Interviewer: The target is a response regulator receiver domain-containing protein from Desulfofustis, possibly a single domain of it: MIPLRILIVDDEAIVRELLETILTNNGHETVAAQSGAEGVRYLLFDRFDLVITDLQLGDTSGMEIIRKVKELDETTIVFLMTGCRDALCRVKALQMGADAFLAKPFDLDEMISLIQFHSVKYLAAGKLRMHFPRNDLAVSE

The starting binder is: PKIKIKVENKDYPLPLERELPDDVPEERVREVEKKLREFLKYYATQPKELAERNAKFLQEQLNNQ

Structure prediction before any mutation:
């Protein structure tokens, strides 16, 4: 498991506690925000490899979190959690830049596997980017 | 010495357990017990097979802390 620094944005204390417990036990560092405003504040003052946000945050939409994360750093992995099982929710989240969609209730083991998959994928891409920067430096080298 | 918190639910057959140091405030013990009961209630609303997998997975995580 590649250790990540993870921001959890969810207004349900039970979900935050669940995710913190599981993710910390799997070697990750976690920060939990109980609102969208608190989530944005953490994003402005800290750096994260992965952001897991709920769609419905009470004070704002998780779509706002996705937008903010990708504005700050498009390489940051973003997962959207929601009770919305509608295919339209999934399409909209992916269009906004979400890297994965987790329909509640989700399989906790599957969530860990998804984190592993995306962390390896981004590490490989970051390794390639170190040799071939995104600014279209020559890749023929 | 440790305090063992165990919660059960008729609608969900697997109990959840967590151990805390015996010197934690009673308020913290009640807080943990409440959260474990909320976990079971949350899992009871899920399809049976998913609920069983998630609760078993969570218990394994709690045991490894």
């Amino acid at each position: 498991m590649i250790p990540l620094r993870i921001l959890i944005v969810d207004d349900e204390a039970i979900v935050r506690e669940l995710l913190e417990t599981i993710l910390t036990n799997n070697g990750h560092e976690t920060v939990a925000a109980q609102s969208g405003a608190e989530g944005v504040r953490y994003l402005l003052f800290d750096r994260f490899d992965l952001v897991i946000t709920d769609l419905q945050l009470g004070d704002t939409s998780g779509m706002e979190i996705i937008r903010k994360v990708k504005e700050l750093d498009e390489t940051t992995i973003v997962f959207l959690m929601t009770g919305c099982r509608d295919a339209l929710c999934r399409v909209k989240a992916l269009q906004m830049g979400a890297d994965a969609f987790l329909a509640k209730p989700f399989d906790l083991d599957e969530m860990i596997s998804l984190i592993q998959f995306h962390s390896v994928k981004y590490l490989a891409a970051g390794k390639l980017r170190m040799h071939f920067p995104r600014n279209d430096l020559a890749v023929s080298e | 010495p440790k305090i063992k918190i165990k919660v059960e639910n008729k609608d969900y057959p697997l109990p959840l357990e967590r151990e805390l140091p015996d010197d934690v405030p009673e308020e913290r013990v009640r807080e943990v017990e409440k959260k474990l009961r909320e976990f079971l209630k949350y899992y009871a609303t899920q399809p049976k097979e998913l609920a069983e997998r998630n609760a078993k997975f969570l218990q394994e995580q709690l045991n490894n802390q």

Designer: All structures and binding effects here are computational predictions, with no experimental measurements behind them.

Interviewer: The first candidate is Gln46Val/Phe57Arg. The binder's loop residue Gln46 rests on target Pro105, and Phe57, in helix 2, on target Ile22, Leu108, Asp109 and Ile112. What happens?

Designer: Predicted affinity decreases sharply, and no reliable binding arrangement emerges. Putting a charge against a largely hydrophobic patch may be costly, though either substitution could be responsible. The starting design remains the reference, our best so far.

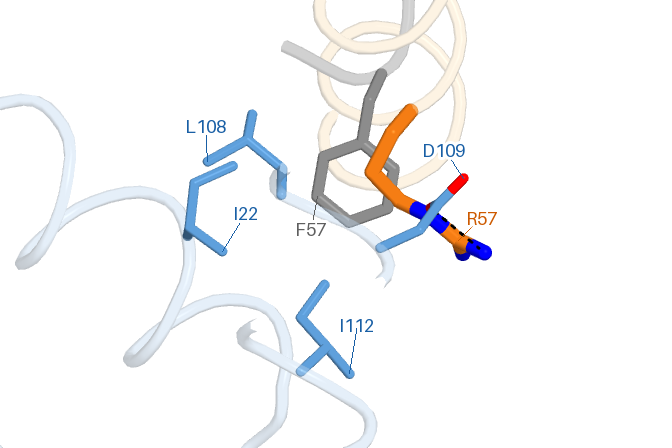
Phe57Arg beside target Ile22, Leu108, Asp109 and Ile112, with the old side chain gray, the new one orange and target residues blue. These views use one predicted model apiece and draw its polar contacts as dashes; the description keeps to bonds found in a majority of the models.

Interviewer: And Lys35Met/Arg53Phe? Lys35, in helix 1, lies against target Glu17, while Arg53, in helix 2, forms a salt bridge with target Asp107.

Designer: It is a far poorer predicted binder and cannot be placed with confidence. Both substitutions remove a positive charge beside an acidic target residue, a plausible cost that I can't divide between them.

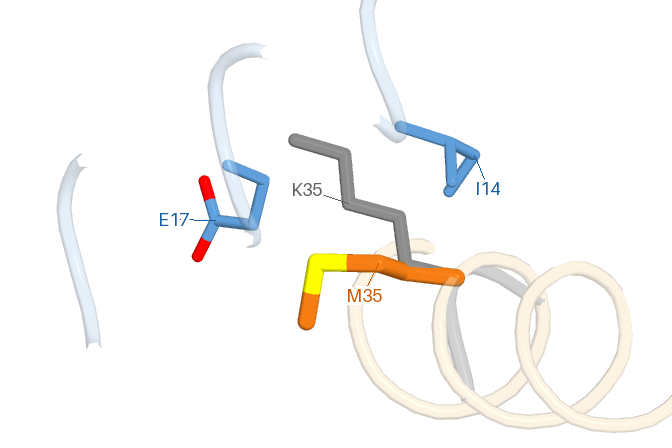
Lys35Met near target Ile14 and Glu17, with the variant overlaid on the earlier design's pose.

Interviewer: What about Glu38Arg? This helix 1 glutamate only grazes target Ile14.

Designer: That is a predicted gain, and it becomes the reference. Arg38 forms a salt bridge with target Glu17. The benefit could come from that pairing, or simply from removing a negative charge near another.

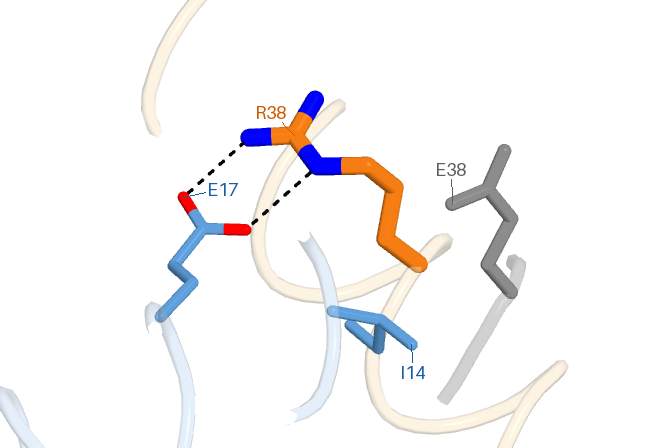
Glu38Arg with target Ile14 and Glu17.

Interviewer: How does Gln46Phe fare, at the loop position touching target Pro105?

Designer: It ranks worse in the predictions. Phe46 still lies against Pro105, and aromatic rings often pack well on proline, so the contacts don't explain the loss.

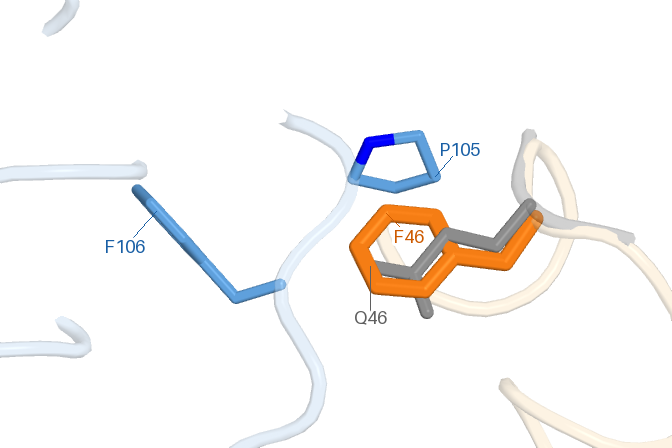
Gln46Phe with target Pro105 and Phe106.

Interviewer: Phe57Asn replaces the ring that covers target Ile22, Leu108, Asp109 and Ile112. What follows?

Designer: A large predicted loss. Asn57 keeps Leu108 and hydrogen-bonds to Asp109, but reaches neither isoleucine. A polar bond seems a poor trade for that hydrophobic coverage.

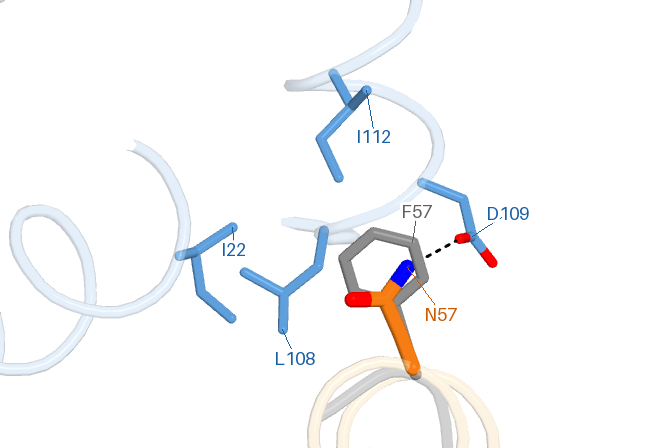
Phe57Asn with target Ile22, Leu108, Asp109 and Ile112.

Interviewer: And Glu33Asp, at a helix 1 position with no consistent target contact?

Designer: It is predicted to be harmless, without improving anything, so the reference stands. Asp33 keeps the charge and likewise stays off the target.

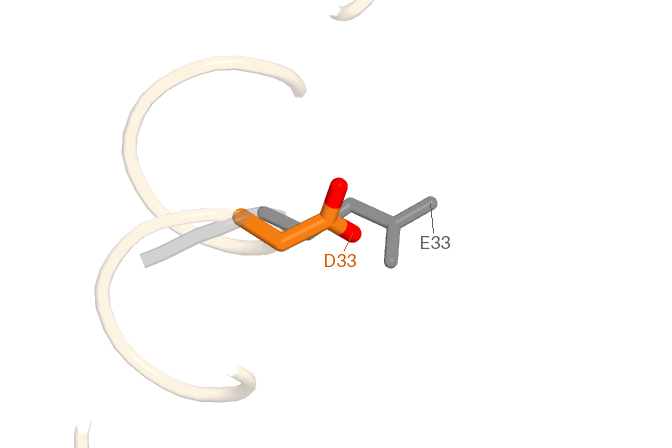
Glu33Asp, with no target residue near enough to draw.

Interviewer: Next is Arg38Lys/Leu50Met. Arg38 pairs with target Glu17, and Leu50, in helix 2, sits on target Pro105, Phe106 and Asp107.

Designer: Predicted affinity decreases greatly. Lys38 preserves the salt bridge, while Met50 keeps Pro105 and Phe106 but loses Asp107. Those modest differences hardly account for such a drop, and neither substitution can be singled out.

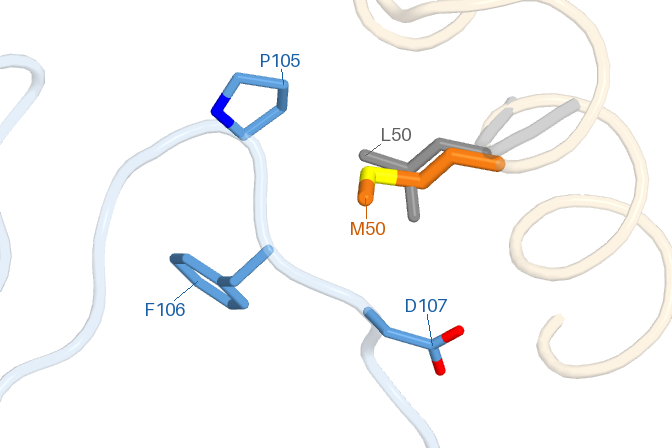
Leu50Met with target Pro105, Phe106 and Asp107.

Interviewer: What does Tyr42Val/Tyr43Leu do? Both sit in helix 1, Tyr42 against target Ile14, Val15 and Leu18, and Tyr43 against target Leu18 and Leu108.

Designer: The pair is predicted to be very harmful, leaving no dependable model of the complex. Valine and leucine are hydrophobic but smaller, so they probably cannot fill the space the rings occupy. Which ring matters more is unresolved.

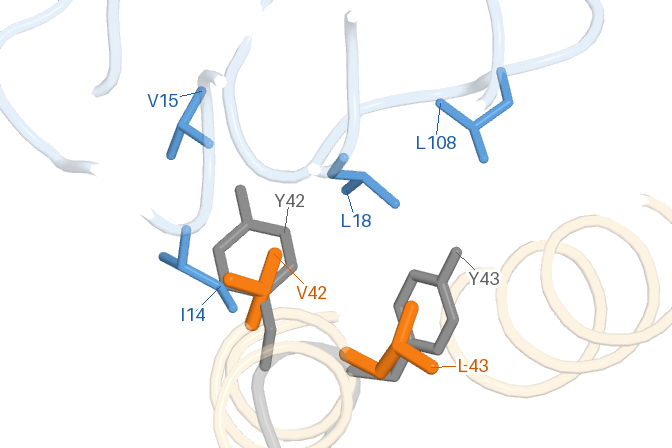
Tyr42Val/Tyr43Leu with target Ile14, Val15, Leu18 and Leu108.

Interviewer: How about Gln46Asp, again changing the glutamine on target Pro105?

Designer: It is a much poorer predicted binder, with no trustworthy placement on the target. A short, charged side chain may be hard to accommodate against proline, particularly with acidic target Asp107 nearby in the sequence.

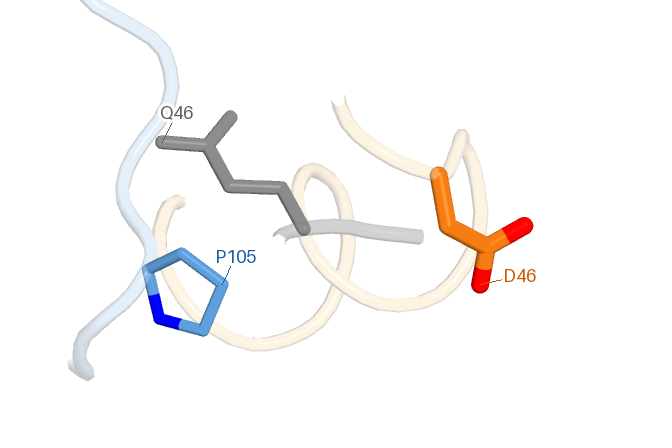
Gln46Asp near target Pro105, with the variant overlaid on the earlier design's pose.

Interviewer: And Arg38Tyr, at the arginine that pairs with target Glu17?

Designer: Another large predicted loss. Tyr38 lies against target Ile14 and Glu17 but makes no salt bridge. The lost pairing may contribute, or a bulky, rigid ring may fit this spot badly.

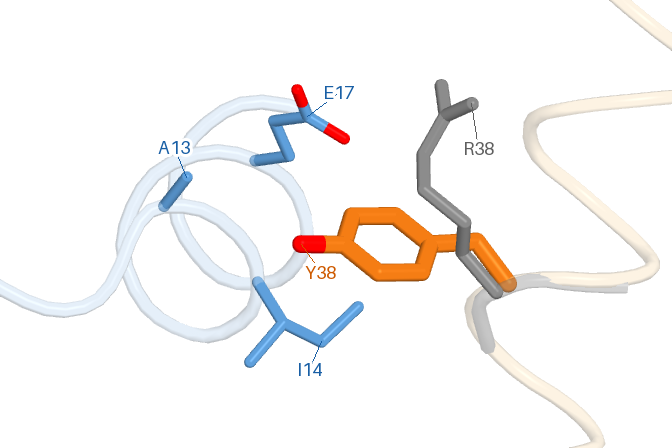
Arg38Tyr with target Ala13, Ile14 and Glu17.

Interviewer: Pro15Glu/Arg38Ser changes that same arginine, plus a proline in the binder's second strand that has no lasting target contact. How does it compare?

Designer: Predicted affinity increases, making this the reference. Glu15 stays off the target, and Ser38 only brushes target Ile14 and Glu17. The salt bridge is evidently dispensable here, so the trouble with tyrosine may have been its bulk. The contacts don't explain the gain, which could come from either substitution.

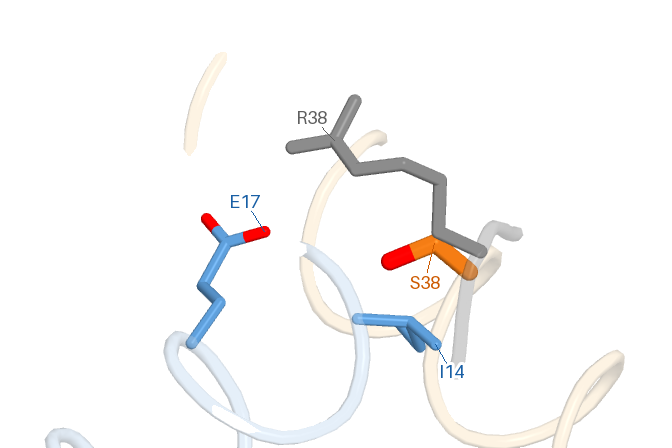
Arg38Ser with target Ile14 and Glu17.

Interviewer: What about Pro13Gly/Gln46Phe? Pro13, also in the second strand, makes no regular target contact, and Gln46 touches target Pro105.

Designer: It is a poorer predicted binder. Gly13 remains off the interface and Phe46 rests on Pro105. Glycine might loosen the strand, but Gln46Phe was already unfavorable alone in an earlier reference.

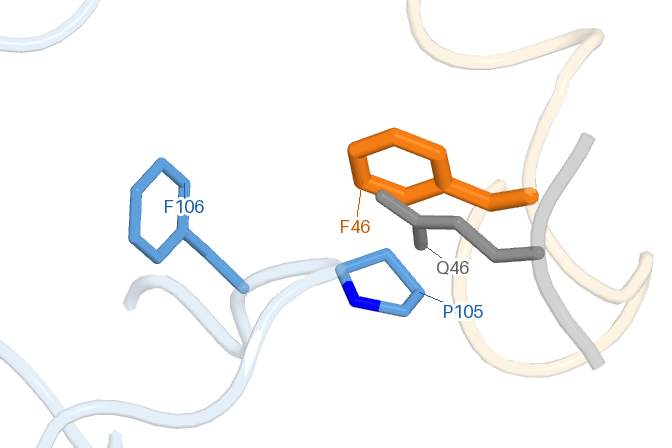
Gln46Phe with target Pro105 and Phe106.

Interviewer: Leu40Ile alters a helix 1 residue with no persistent target contact. What is the result?

Designer: It ranks far worse in the predictions. Ile40 doesn't engage the target either, so the contacts offer no explanation. Isoleucine branches closer to the backbone, which could disturb the helix or the binder's internal packing.

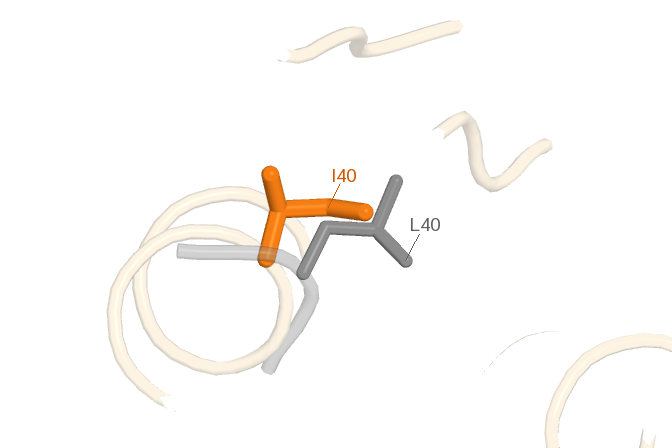
Leu40Ile, with no target residue near enough to draw.

Interviewer: And Leu50Met/Phe57Lys? Leu50 covers target Pro105, Phe106 and Asp107, and Phe57 covers target Ile22, Leu108, Asp109 and Ile112.

Designer: Predicted affinity decreases. Met50 has no stable target contact, while Lys57 touches Leu108 and forms a salt bridge with Asp109 but loses both isoleucines. Elsewhere, binder Tyr42 and Tyr43 gain target Pro105, and Tyr43 hydrogen-bonds to the Phe106 backbone. Binder Asn54 loses that backbone bond and its packing against Leu108, and Lys35 leaves Glu17. The interface appears to shift, with the new contacts failing to compensate.

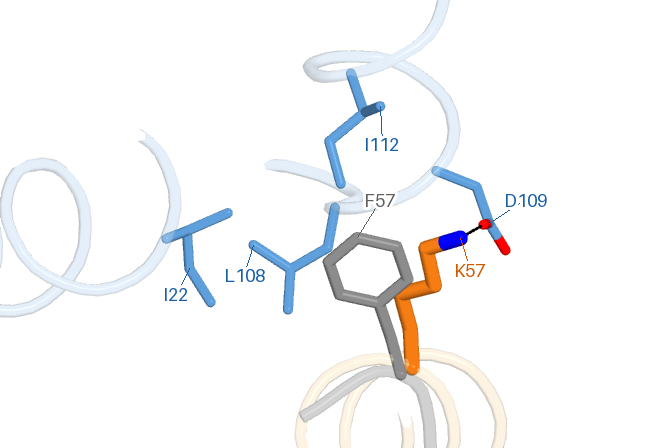
Phe57Lys with target Ile22, Leu108, Asp109 and Ile112.

Interviewer: Phe57Trp/Gln65Asn changes the same ring, along with the binder's terminal glutamine, which packs against and hydrogen-bonds to target Asn25. How does it do?

Designer: It is predicted to be harmful. Trp57 retains the phenylalanine's partners and adds a hydrogen bond to target Asp109, while the shorter Asn65 scarcely reaches Asn25. The lost terminal bond or the larger ring could be the cause.

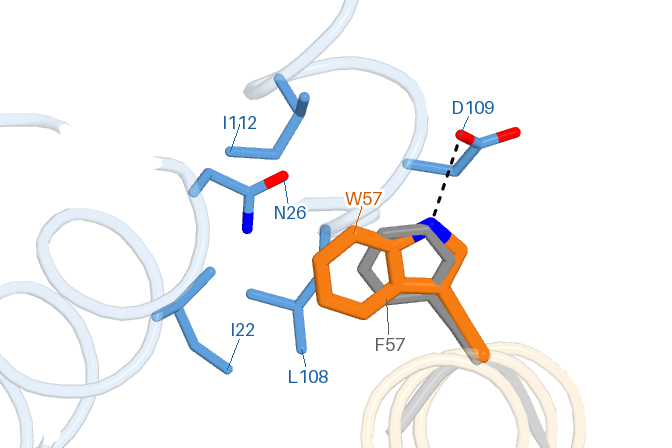
Phe57Trp with target Ile22, Asn26, Leu108, Asp109 and Ile112, with the old binder overlaid on the new pose.

Interviewer: What happens with Glu26Pro, in helix 1 and without any sustained target contact?

Designer: Predicted affinity is about unchanged, and the reference stays. Pro26 is also off the interface. Proline often disrupts helices, but this position is probably close enough to the helix's start to tolerate it.

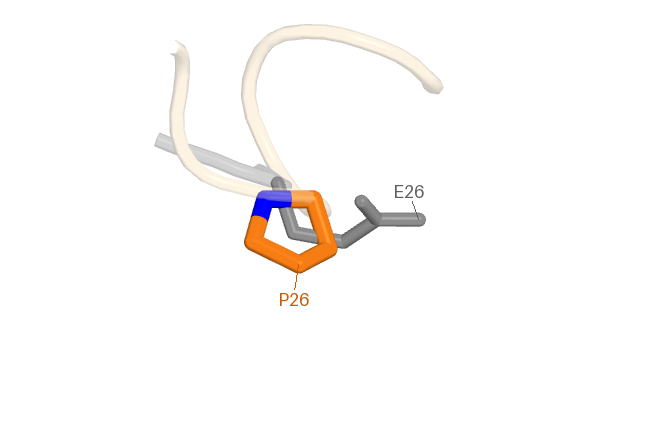
Glu26Pro, with no target residue near enough to draw.

Interviewer: Now Tyr43Phe/Gln46Phe. Tyr43 lies against target Leu18 and Leu108, and Gln46 against target Pro105.

Designer: It is a better predicted binder and becomes the reference. Both phenylalanines keep those partners. Removing tyrosine's hydroxyl may suit the two leucines. Since Phe46 featured in earlier losses, either Phe43 outweighs its cost or the rings work well together; no candidate has Tyr43Phe alone.

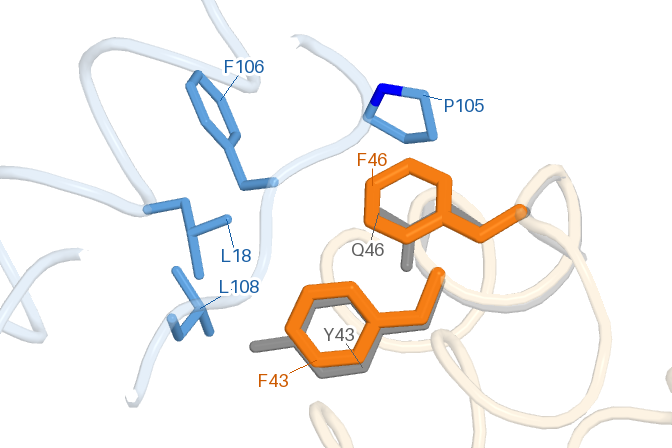
Tyr43Phe/Gln46Phe with target Leu18, Pro105, Phe106 and Leu108.

Interviewer: And Lys35Leu, where the lysine rests against target Glu17?

Designer: It is predicted to be neutral and isn't carried forward. Leu35 still touches Glu17, suggesting that packing is enough here. That also makes Arg53Phe the likelier source of the earlier Lys35Met/Arg53Phe loss, though it doesn't prove it.

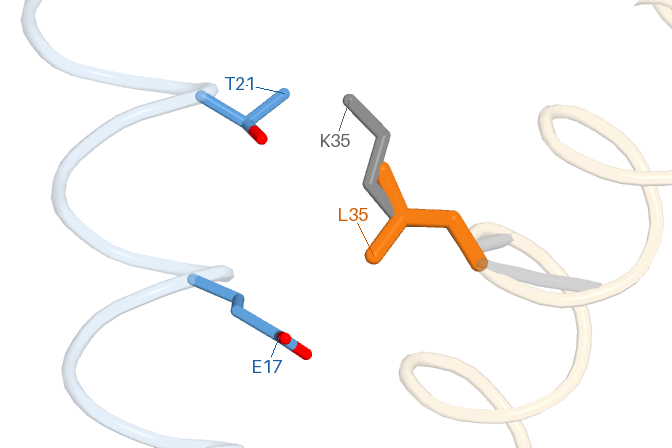
Lys35Leu with target Glu17 and Thr21.

Interviewer: How about Tyr42Phe/Leu50Met? Tyr42 contacts target Ile14, Val15 and Leu18, and Leu50 contacts target Pro105, Phe106 and Asp107.

Designer: It ranks about the same in the predictions, so the reference is unchanged. Phe42 keeps the tyrosine's partners, and Met50 loses only Asp107. The hydroxyl looks dispensable and methionine tolerable in this setting, although opposing effects could be cancelling.

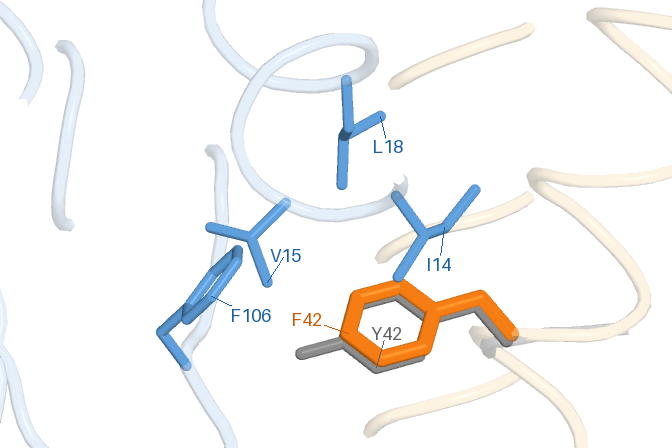
Tyr42Phe with target Ile14, Val15, Leu18 and Phe106.

Interviewer: Which design comes out best overall?

Designer: The one carrying Pro15Glu/Glu38Ser/Tyr43Phe/Gln46Phe relative to the start. It is a far better predicted binder than the starting design, with a confidently modelled interface: PKIKIKVENKDYPLELERELPDDVPEERVREVEKKLRSFLKYFATFPKELAERNAKFLQEQLNNQ

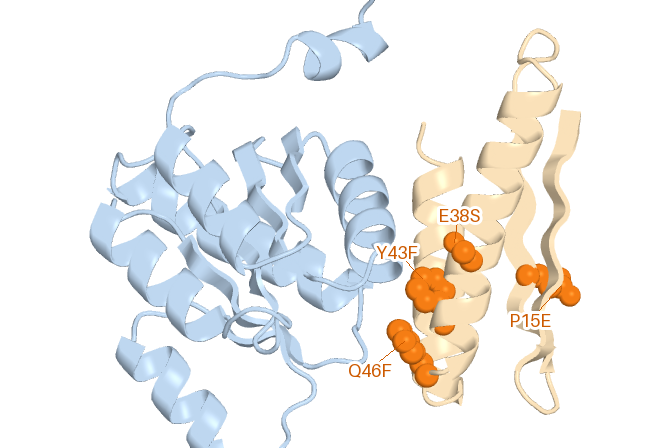
The whole final complex, with the target pale blue, the binder pale orange and side chains that differ from the start as orange spheres.

Interviewer: So what does this target want from a binder?

Designer: The predictions favor aromatic rings over its hydrophobic surface. Binder Phe39, Tyr42 and Phe43 together cover target Ile14, Val15, Leu18, Thr21 and Leu108. Phe57 covers target Leu108, Asp109 and Ile112, and no candidate replacing it matches its reference. Leu50 and Phe46 meet the target loop at Pro105, although phenylalanine at 46 appears in a gain only alongside Phe43.

Polar contacts complete the modelled interface. Binder Arg53 pairs with target Asp107, Asn54 hydrogen-bonds to the backbone of Phe106 and Leu108, and Gln61 to Asn25 and Asn26. Near target Glu17, the binder can use lysine or leucine at 35, and either arginine or, alongside Glu15, serine at 38.

The predictions argue against shrinking the rings at 42 and 43 together, aspartate at 46, tyrosine at 38, and trading hydrophobic coverage at 57 for a polar bond. They also favor keeping Leu40, where even isoleucine brings a large predicted loss without touching the target.